The target is a Nudix hydrolase domain-containing protein: MTVKRSAGLLLFRTSGGTLEVLIAHMGGPAWASRDAGAWSVPKGEYEADETPEAAARREFVEELGLPAPDGEPVPLGETRQASGKIVTVWAVEADLDPAAVVPGTFTMEWPRGSGRSREFPEVDRVAWFTPEEAAPRLVSGQQVFLERLAEYVRGRDEG

The starting binder is a nanobody: QVQLQESGGGLVQPGGSLRLSCAASGFTFSDYIMSWVRQAPGEGREWVSDIGADDGEAFYADSVKGRFTIARDNVKNTLYLLMDSLKSDDTAVYYCARERQDEDDPASLEFDHWGQGTQVTVSS

Computed backbone of the complex, before any changes:
């Protein structure tokens, strides 16, 4: 029995006084037609020989094709998804142009049983959303990171 | 709890037609790719067709193209398989299956829930 661990990097910014987060829409035939529940913090699985923070930065680069921003990471802790996967997220304040993303790709047989391999983007788009907009879009279980980020931002602004 | 319950199987003659149904409950049906998979006696499971989330695109195994039609009703949470021009080779237990969705492994098209199956027998 192996518990899977995934680590991710949640970019945030303040635009006109409004908090926004960058999330990624998953690509490929399982996800392409969905909006609700089809977005994720950029993240990926890692093994015991890699720290979660290092994995989060590595996966950001692999999925988005852009350098992970250098800002000081804010730990948002972890959560357990319905699948049993443990997801750990750091937030970084940064800006990013969604048009600059060059996603990594994966290959699979598609259609099923065809014998044909096809290539798909791992992430087919990214976008900035307010937490209210992001919540219904994120994979179930990731919404807690929006709440934790909002709490951090409020504490920083008051202090 | 996720539940999938197939119905509509039976005995038909070659060239005949059947309509299978799969009632879904315990999850947001419209959010998932849904599939039909069949198992002939003494054989492994063979994927037949799937239909994308919401009103997504349908795909078919070569062995059933032009004869079978998959459909979904997201109001009634029901998946359908319309089978026409049935052949003896179509004799199998037909299963409704839900795709496992793993955001870290988008190439994985595994099934995480299955119905109990419904028997389709095509014989002269």
């Amino acid at each position: 029995m192996t518990v899977k661990r995934s680590a991710g990097l949640l970019l945030f910014r303040t635009s006109g006084g409004t908090l926004e987060v960058l999330i990624a829409h998953m690509g490929g035939p399982a996800w392409a037609s969905r909006d609700a529940g089809a977005w994720s913090v950029p993240k990926g699985e890692y093994e015991a020989d890699e720290t979660p923070e290092a994995a989060a930065r590595r996966e950001f680069v692999e999925e988005l094709g852009l350098p992970a921003p250098d800002g000081e990471p804010v730990p948002l802790g972890e959560t357990r998804q319905a699948s049993g996967k443990i997801v750990t997220v750091w937030a970084v304040e940064a800006d990013l142009d969604p048009a600059a993303v060059v996603p990594g790709t994966f290959t699979m047989e598609w259609p099923r049983g065809s014998g044909r391999s096809r290539e798909f983007p791992e992430v087919d788009r990214v976008a900035w959303f307010t937490p209210e907009e992001a919540a219904p879009r994120l994979v179930s279980g990731q919404q807690v990171f929006l709440e934790r980020l909002a709490e951090y931002v409020r504490g920083r602004d008051e202090g | 709890q996720v539940q999938l319950q197939e119905s509509g199987g039976g005995l038909v003659q070659p060239g005949g037609s059947l309509r299978l149904s799969c009632a879904a409950s315990g999850f947001t049906f419209s959010d998932y790719i849904m599939s039909w998979v069949r198992q002939a006696p003494g054989e492994g499971r063979e994927w037949v067709s799937d239909i994308g989330a919401d009103d997504g695109e349908a795909f078919y195994a070569d062995s059933v193209k032009g004869r079978f039609t998959i459909a979904r009703d997201n109001v009634k949470n029901t998946l359908y398989l319309l089978m026409d021009s049935l052949k003896s080779d179509d004799t199998a237990v037909y299963y409704c299956a839900r795709e496992r969705q793993d955001e870290d492994d988008p190439a994985s098209l595994e099934f995480d829930h299955w119905g109990q199956g419904t028997q389709v027998t095509v014989s002269s």

The site combines exposed hydrophobic side chains with several basic ones. The nanobody's CDR1 and CDR2 lie against target A30, R34, W110 and P111, and its D50 and E99 pair with target R112. CDR3 reaches across target W31 and F106, presenting an acidic stretch, D102 to D104, to target K43 and K85. All structures and binding outcomes here are computed, and none has been checked by experiment.

The first candidate, D104T in CDR3, is predicted to bind far more weakly than the starting design. The aspartate hydrogen-bonds to target S6 and forms salt bridges with K43 and K85, despite sitting near E45. With threonine, the model cannot place the binder reliably, plausibly because those lysines need a negative partner.

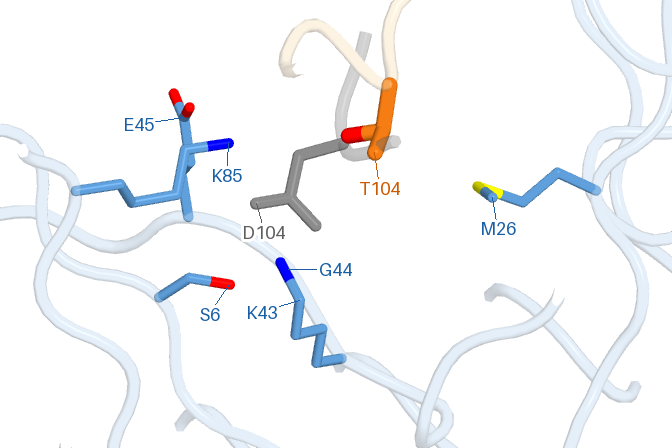
D104T is laid onto the earlier pose near target S6, K43, E45 and K85, with the old side chain gray, the new one orange and target residues blue. Only one of the repeated predictions is pictured each time, with dashes for its possible hydrogen bonds; the text follows the consensus of the predictions, so the two can differ.

G52M with A107S is predicted to bind more tightly. In CDR2, glycine 52 has no steady contact, whereas methionine reaches target W110, a good match between a flexible hydrophobic chain and an indole ring. Binder I33 also gains contact with target P29 and W110. In CDR3, alanine 107 rests on target F106, while serine only grazes that loop. Methionine looks the likelier contributor, though this pair alone cannot show it. Both mutations enter the parent sequence, the best design so far, on which the next candidate is built.

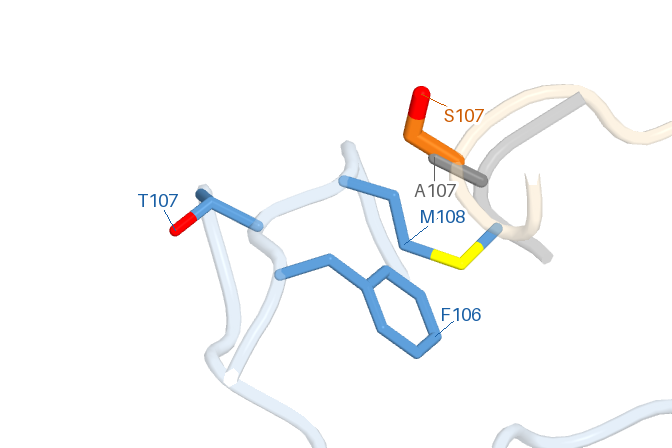
A107S is shown beside target F106, T107 and M108.

Combining Q101L and S107G leaves predicted binding about the same. In CDR3, glutamine 101 hydrogen-bonds to the target backbone at G27 and A30; leucine cannot, but still lies against target W31. Glycine 107, like serine, makes only glancing contact. Neither mutation is kept.

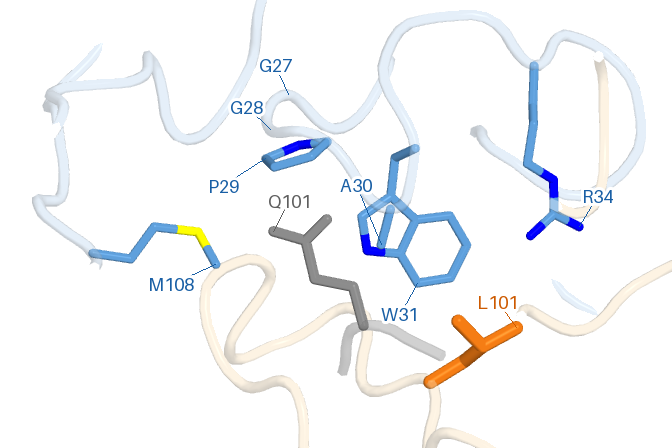
Q101L is shown with target G27, A30 and W31.

With Q101Y and D102Y, the nanobody is far less likely to bind, by the model, and no dependable pose emerges. The mutations remove the amide that bonds to the target backbone and the carboxylate that pairs with target K85. Adjacent aromatic rings may be too bulky here, but their effects cannot be separated.

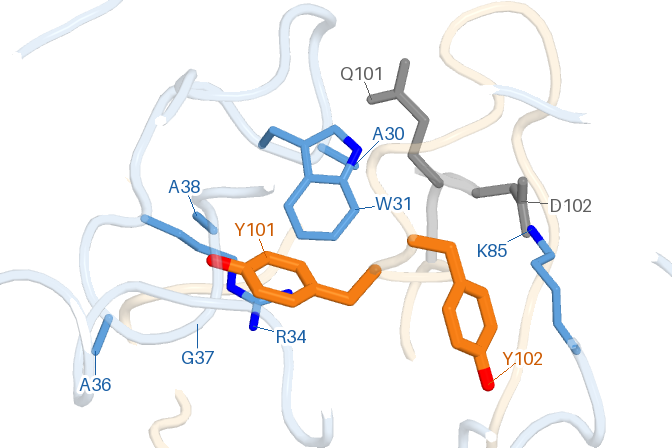
Q101Y and D102Y are laid onto the earlier pose near target A30, W31, R34 and K85.

D54T in CDR2 makes no appreciable difference to predicted binding. The aspartate only brushes target S33 and threonine has no steady contact, so there seems little to lose in this background. The parent sequence stays.

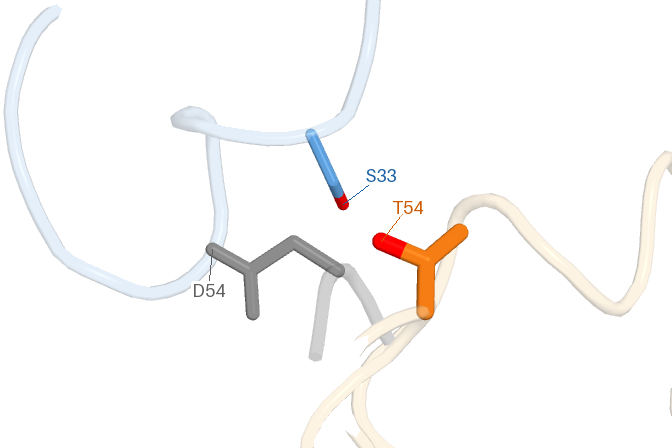
D54T is shown beside target S33.

Q101L on its own is predicted to bind about as tightly as the parent sequence. Again the hydrogen bonds go and the contact with target W31 remains, while binder D54 gains contact with target S33 and R34. Nonpolar packing and these nearby adjustments may offset the loss. Glutamine is retained.

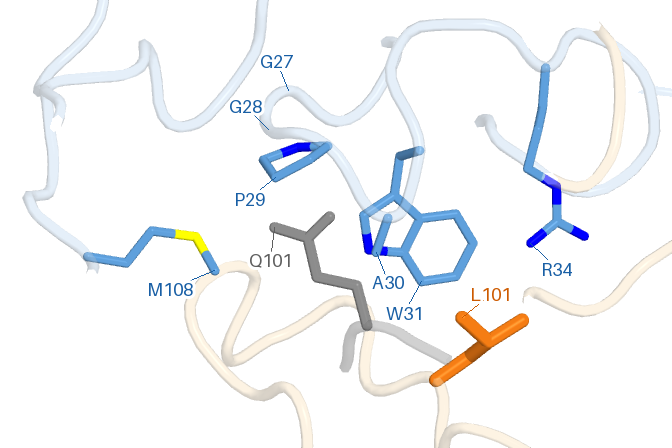
Q101L is shown against the target stretch from G27 to W31, with R34 and M108.

The candidate carrying I33N and E103S is predicted to bind much more weakly. In the parent sequence, I33 of CDR1 sits against target P29, A30 and W110, while E103 of CDR3 lies on target M26 and hydrogen-bonds to Q81. The variant has no reliable pose. Asparagine is probably too polar for the first patch and serine too short for the second, and either could account for the result.

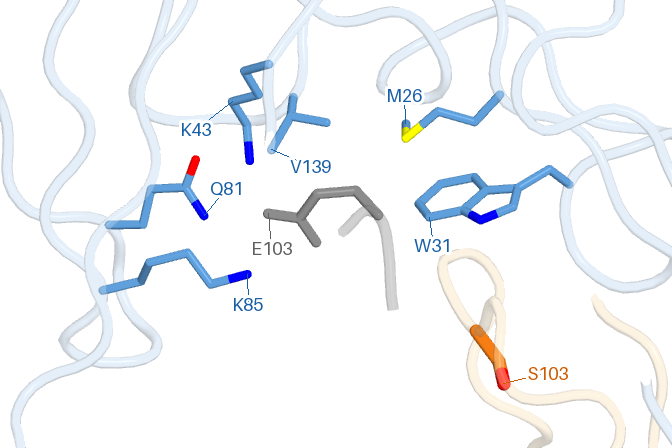
E103S is laid onto the earlier pose near target M26, K43, Q81 and V139.

P106R in CDR3 is predicted to bind more tightly and becomes the parent sequence. Proline touches only target F106. Arginine keeps that contact, adds M26, forms salt bridges with target E63 and E122, and hydrogen-bonds to the E122 backbone. It appears to suit both parts of this surface, laying its aliphatic stem along the hydrophobic residues and delivering its charge to the acidic ones.

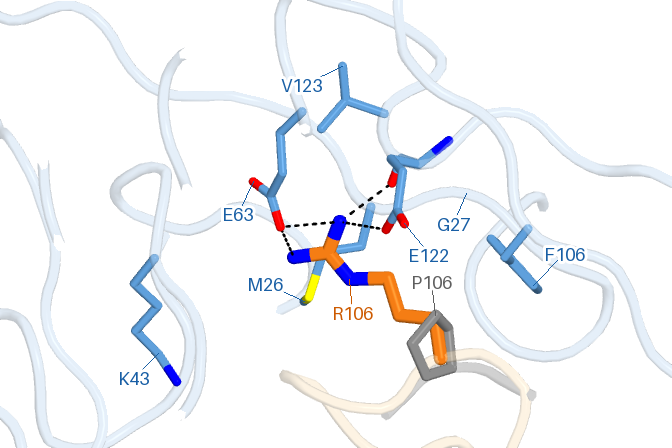
P106R is shown with target M26, E63, F106 and E122.

D54E together with E103P makes binding far less likely, by the model. Glutamate 54 touches target S33 much as aspartate does. Proline 103 lies against target M26 and W31, but gives up the salt bridge to K43, the hydrogen bond to Q81 and the contact with V139. Nearby, binder Q101 loses hydrogen bonds too. Position 103 is the likelier cause, through lost charge or a constrained loop.

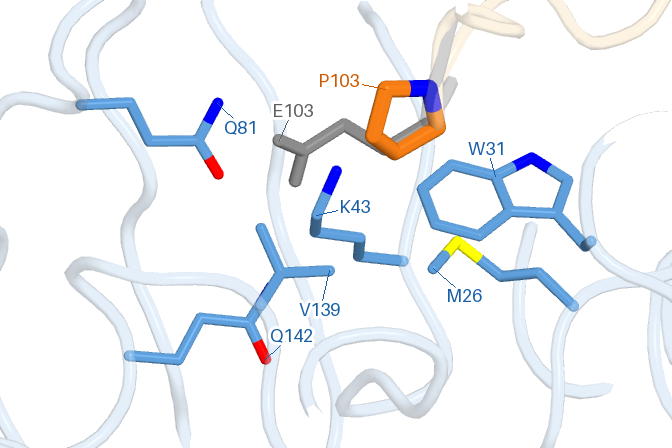
E103P is shown with target M26, W31, K43 and Q81.

S107A restores the starting residue, and predicted binding is essentially unchanged. Both side chains merely skim target F106, T107 and M108. This supports G52M as the source of the gain when positions 52 and 107 change together. Serine stays in the parent sequence.

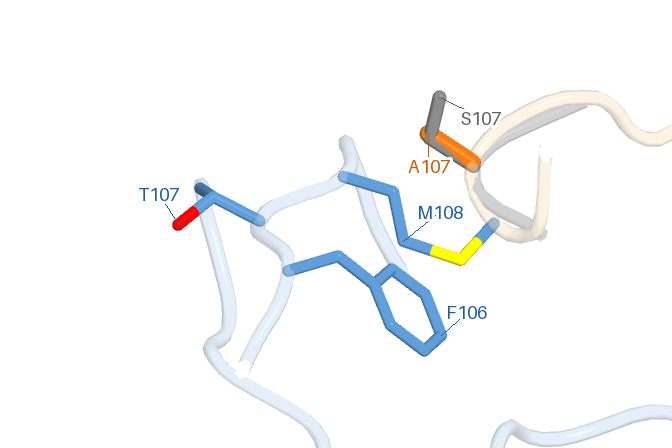
S107A is shown beside target F106, T107 and M108.

The D102I candidate is predicted to bind more weakly. In this parent sequence the aspartate sits near target E45, a like charge, so replacing it might seem helpful. But isoleucine only grazes target W31, and elsewhere binder D50 loses its salt bridge to target R112. The local contacts do not explain the result well; a wider shift of the interface may be responsible.

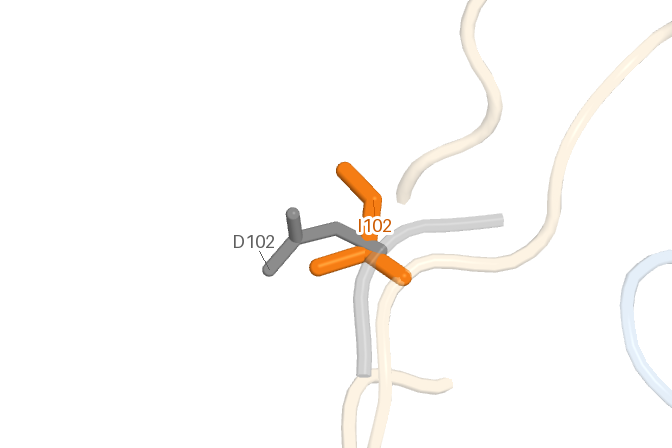
D102I is shown with the old binder laid onto the new pose.

A53G with E99P is more likely to bind, by the model, and both are carried forward. Alanine 53 hardly reaches target S33, whereas glycine makes a backbone hydrogen bond to it. Binder D54 now hydrogen-bonds to S33 as well, and binder D31 gains a salt bridge with target R34. In CDR3, proline 99 gives up the glutamate's salt bridge to target R112. Glycine may let CDR2 settle closer and proline may stiffen CDR3, but neither is tested alone.

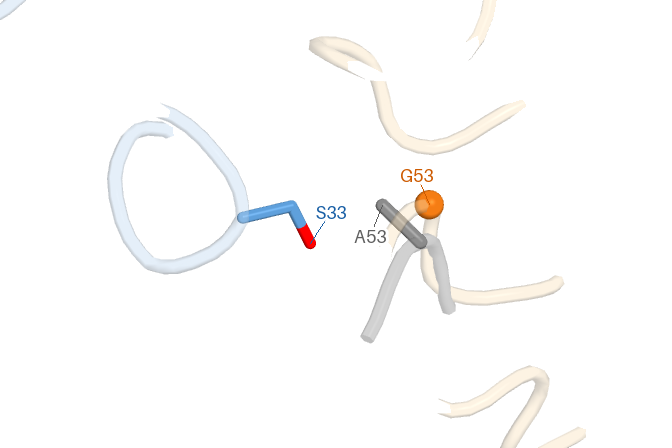
A53G is shown beside target S33.

Introducing D50P and D54G gives a candidate predicted to bind far more weakly. Proline 50 in CDR2 touches target W110 and P111 but cannot pair with R112, and glycine 54 loses the hydrogen bonds to target S33. With binder E99 already gone, target R112 is left without a salt bridge. That is a plausible cost, though position 54, now more engaged, may share the blame.

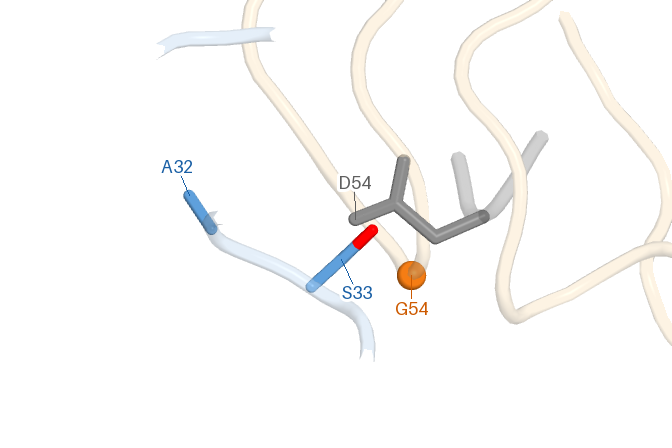
D54G is shown with target A32 and S33.

G53N leaves the nanobody less likely to bind, by the model. Asparagine makes only light contact with target S33 and R34, and the backbone hydrogen bonds from binder positions 53 and 54 to S33 disappear. Alanine also lacks these bonds, which suggests that a side chain here hinders the close approach of CDR2.

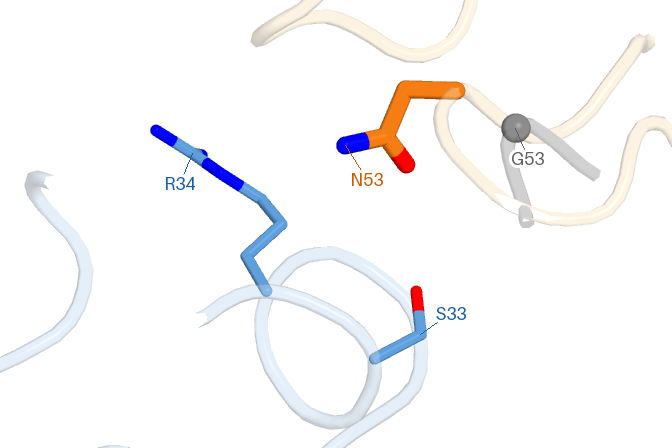
G53N is shown with target S33 and R34.

R100K in CDR3 is predicted to bind more tightly and is kept. Arginine and lysine alike only brush target A30, though binder D102 gains a backbone hydrogen bond to target W31. The lysine's own contacts do not explain the gain, which may come from a small adjustment of the loop.

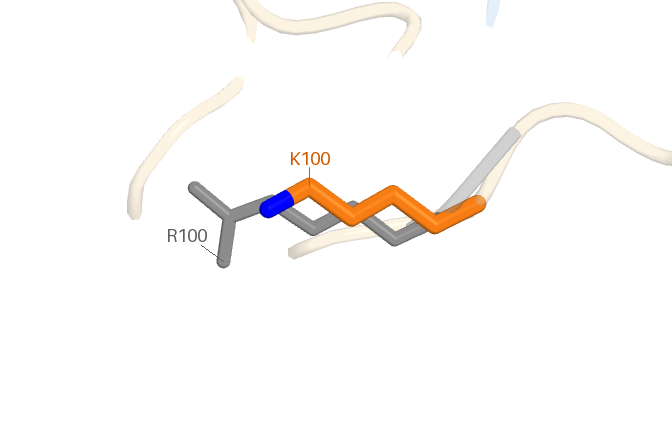
R100K is shown in close-up, with no target residue near enough to draw.

The best design overall carries G52M, A53G, E99P, R100K, P106R and A107S. It has a confidently modelled interface and is predicted to bind far more tightly than the starting nanobody.

Its sequence is: QVQLQESGGGLVQPGGSLRLSCAASGFTFSDYIMSWVRQAPGEGREWVSDIMGDDGEAFYADSVKGRFTIARDNVKNTLYLLMDSLKSDDTAVYYCARPKQDEDDRSSLEFDHWGQGTQVTVSS

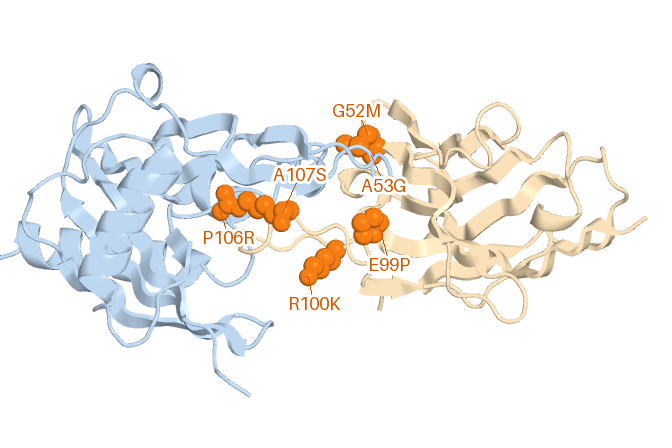
The whole final complex is shown with the target pale blue, the binder pale orange and the side chains that differ from the start as orange spheres.

For this target, the predictions favor a CDR3 that matches charges locally: acidic residues at 103 and 104 facing target K43 and K85, and an arginine at 106 reaching target E63 and E122. They favor hydrophobic side chains at binder positions 33 and 52 against target P29 and W110. Binder F59 and L109 also cover W110, although neither is varied. Around target R112, the best design keeps its aspartate at 50 and does without the glutamate at 99. Beside target S33, glycine is preferred at binder position 53, with D54 supplying further hydrogen bonds. Lysine is favored over arginine at 100, for reasons that remain unclear.

There is latitude at binder position 107, which accepts small residues, and at 101, which accepts glutamine or leucine. The predictions argue against threonine at 104, isoleucine at 102 and asparagine at 53. On the less direct evidence of paired mutations, they also discourage tyrosines at both 101 and 102, a polar residue at 33, and removing the carboxylate at 50 or 103.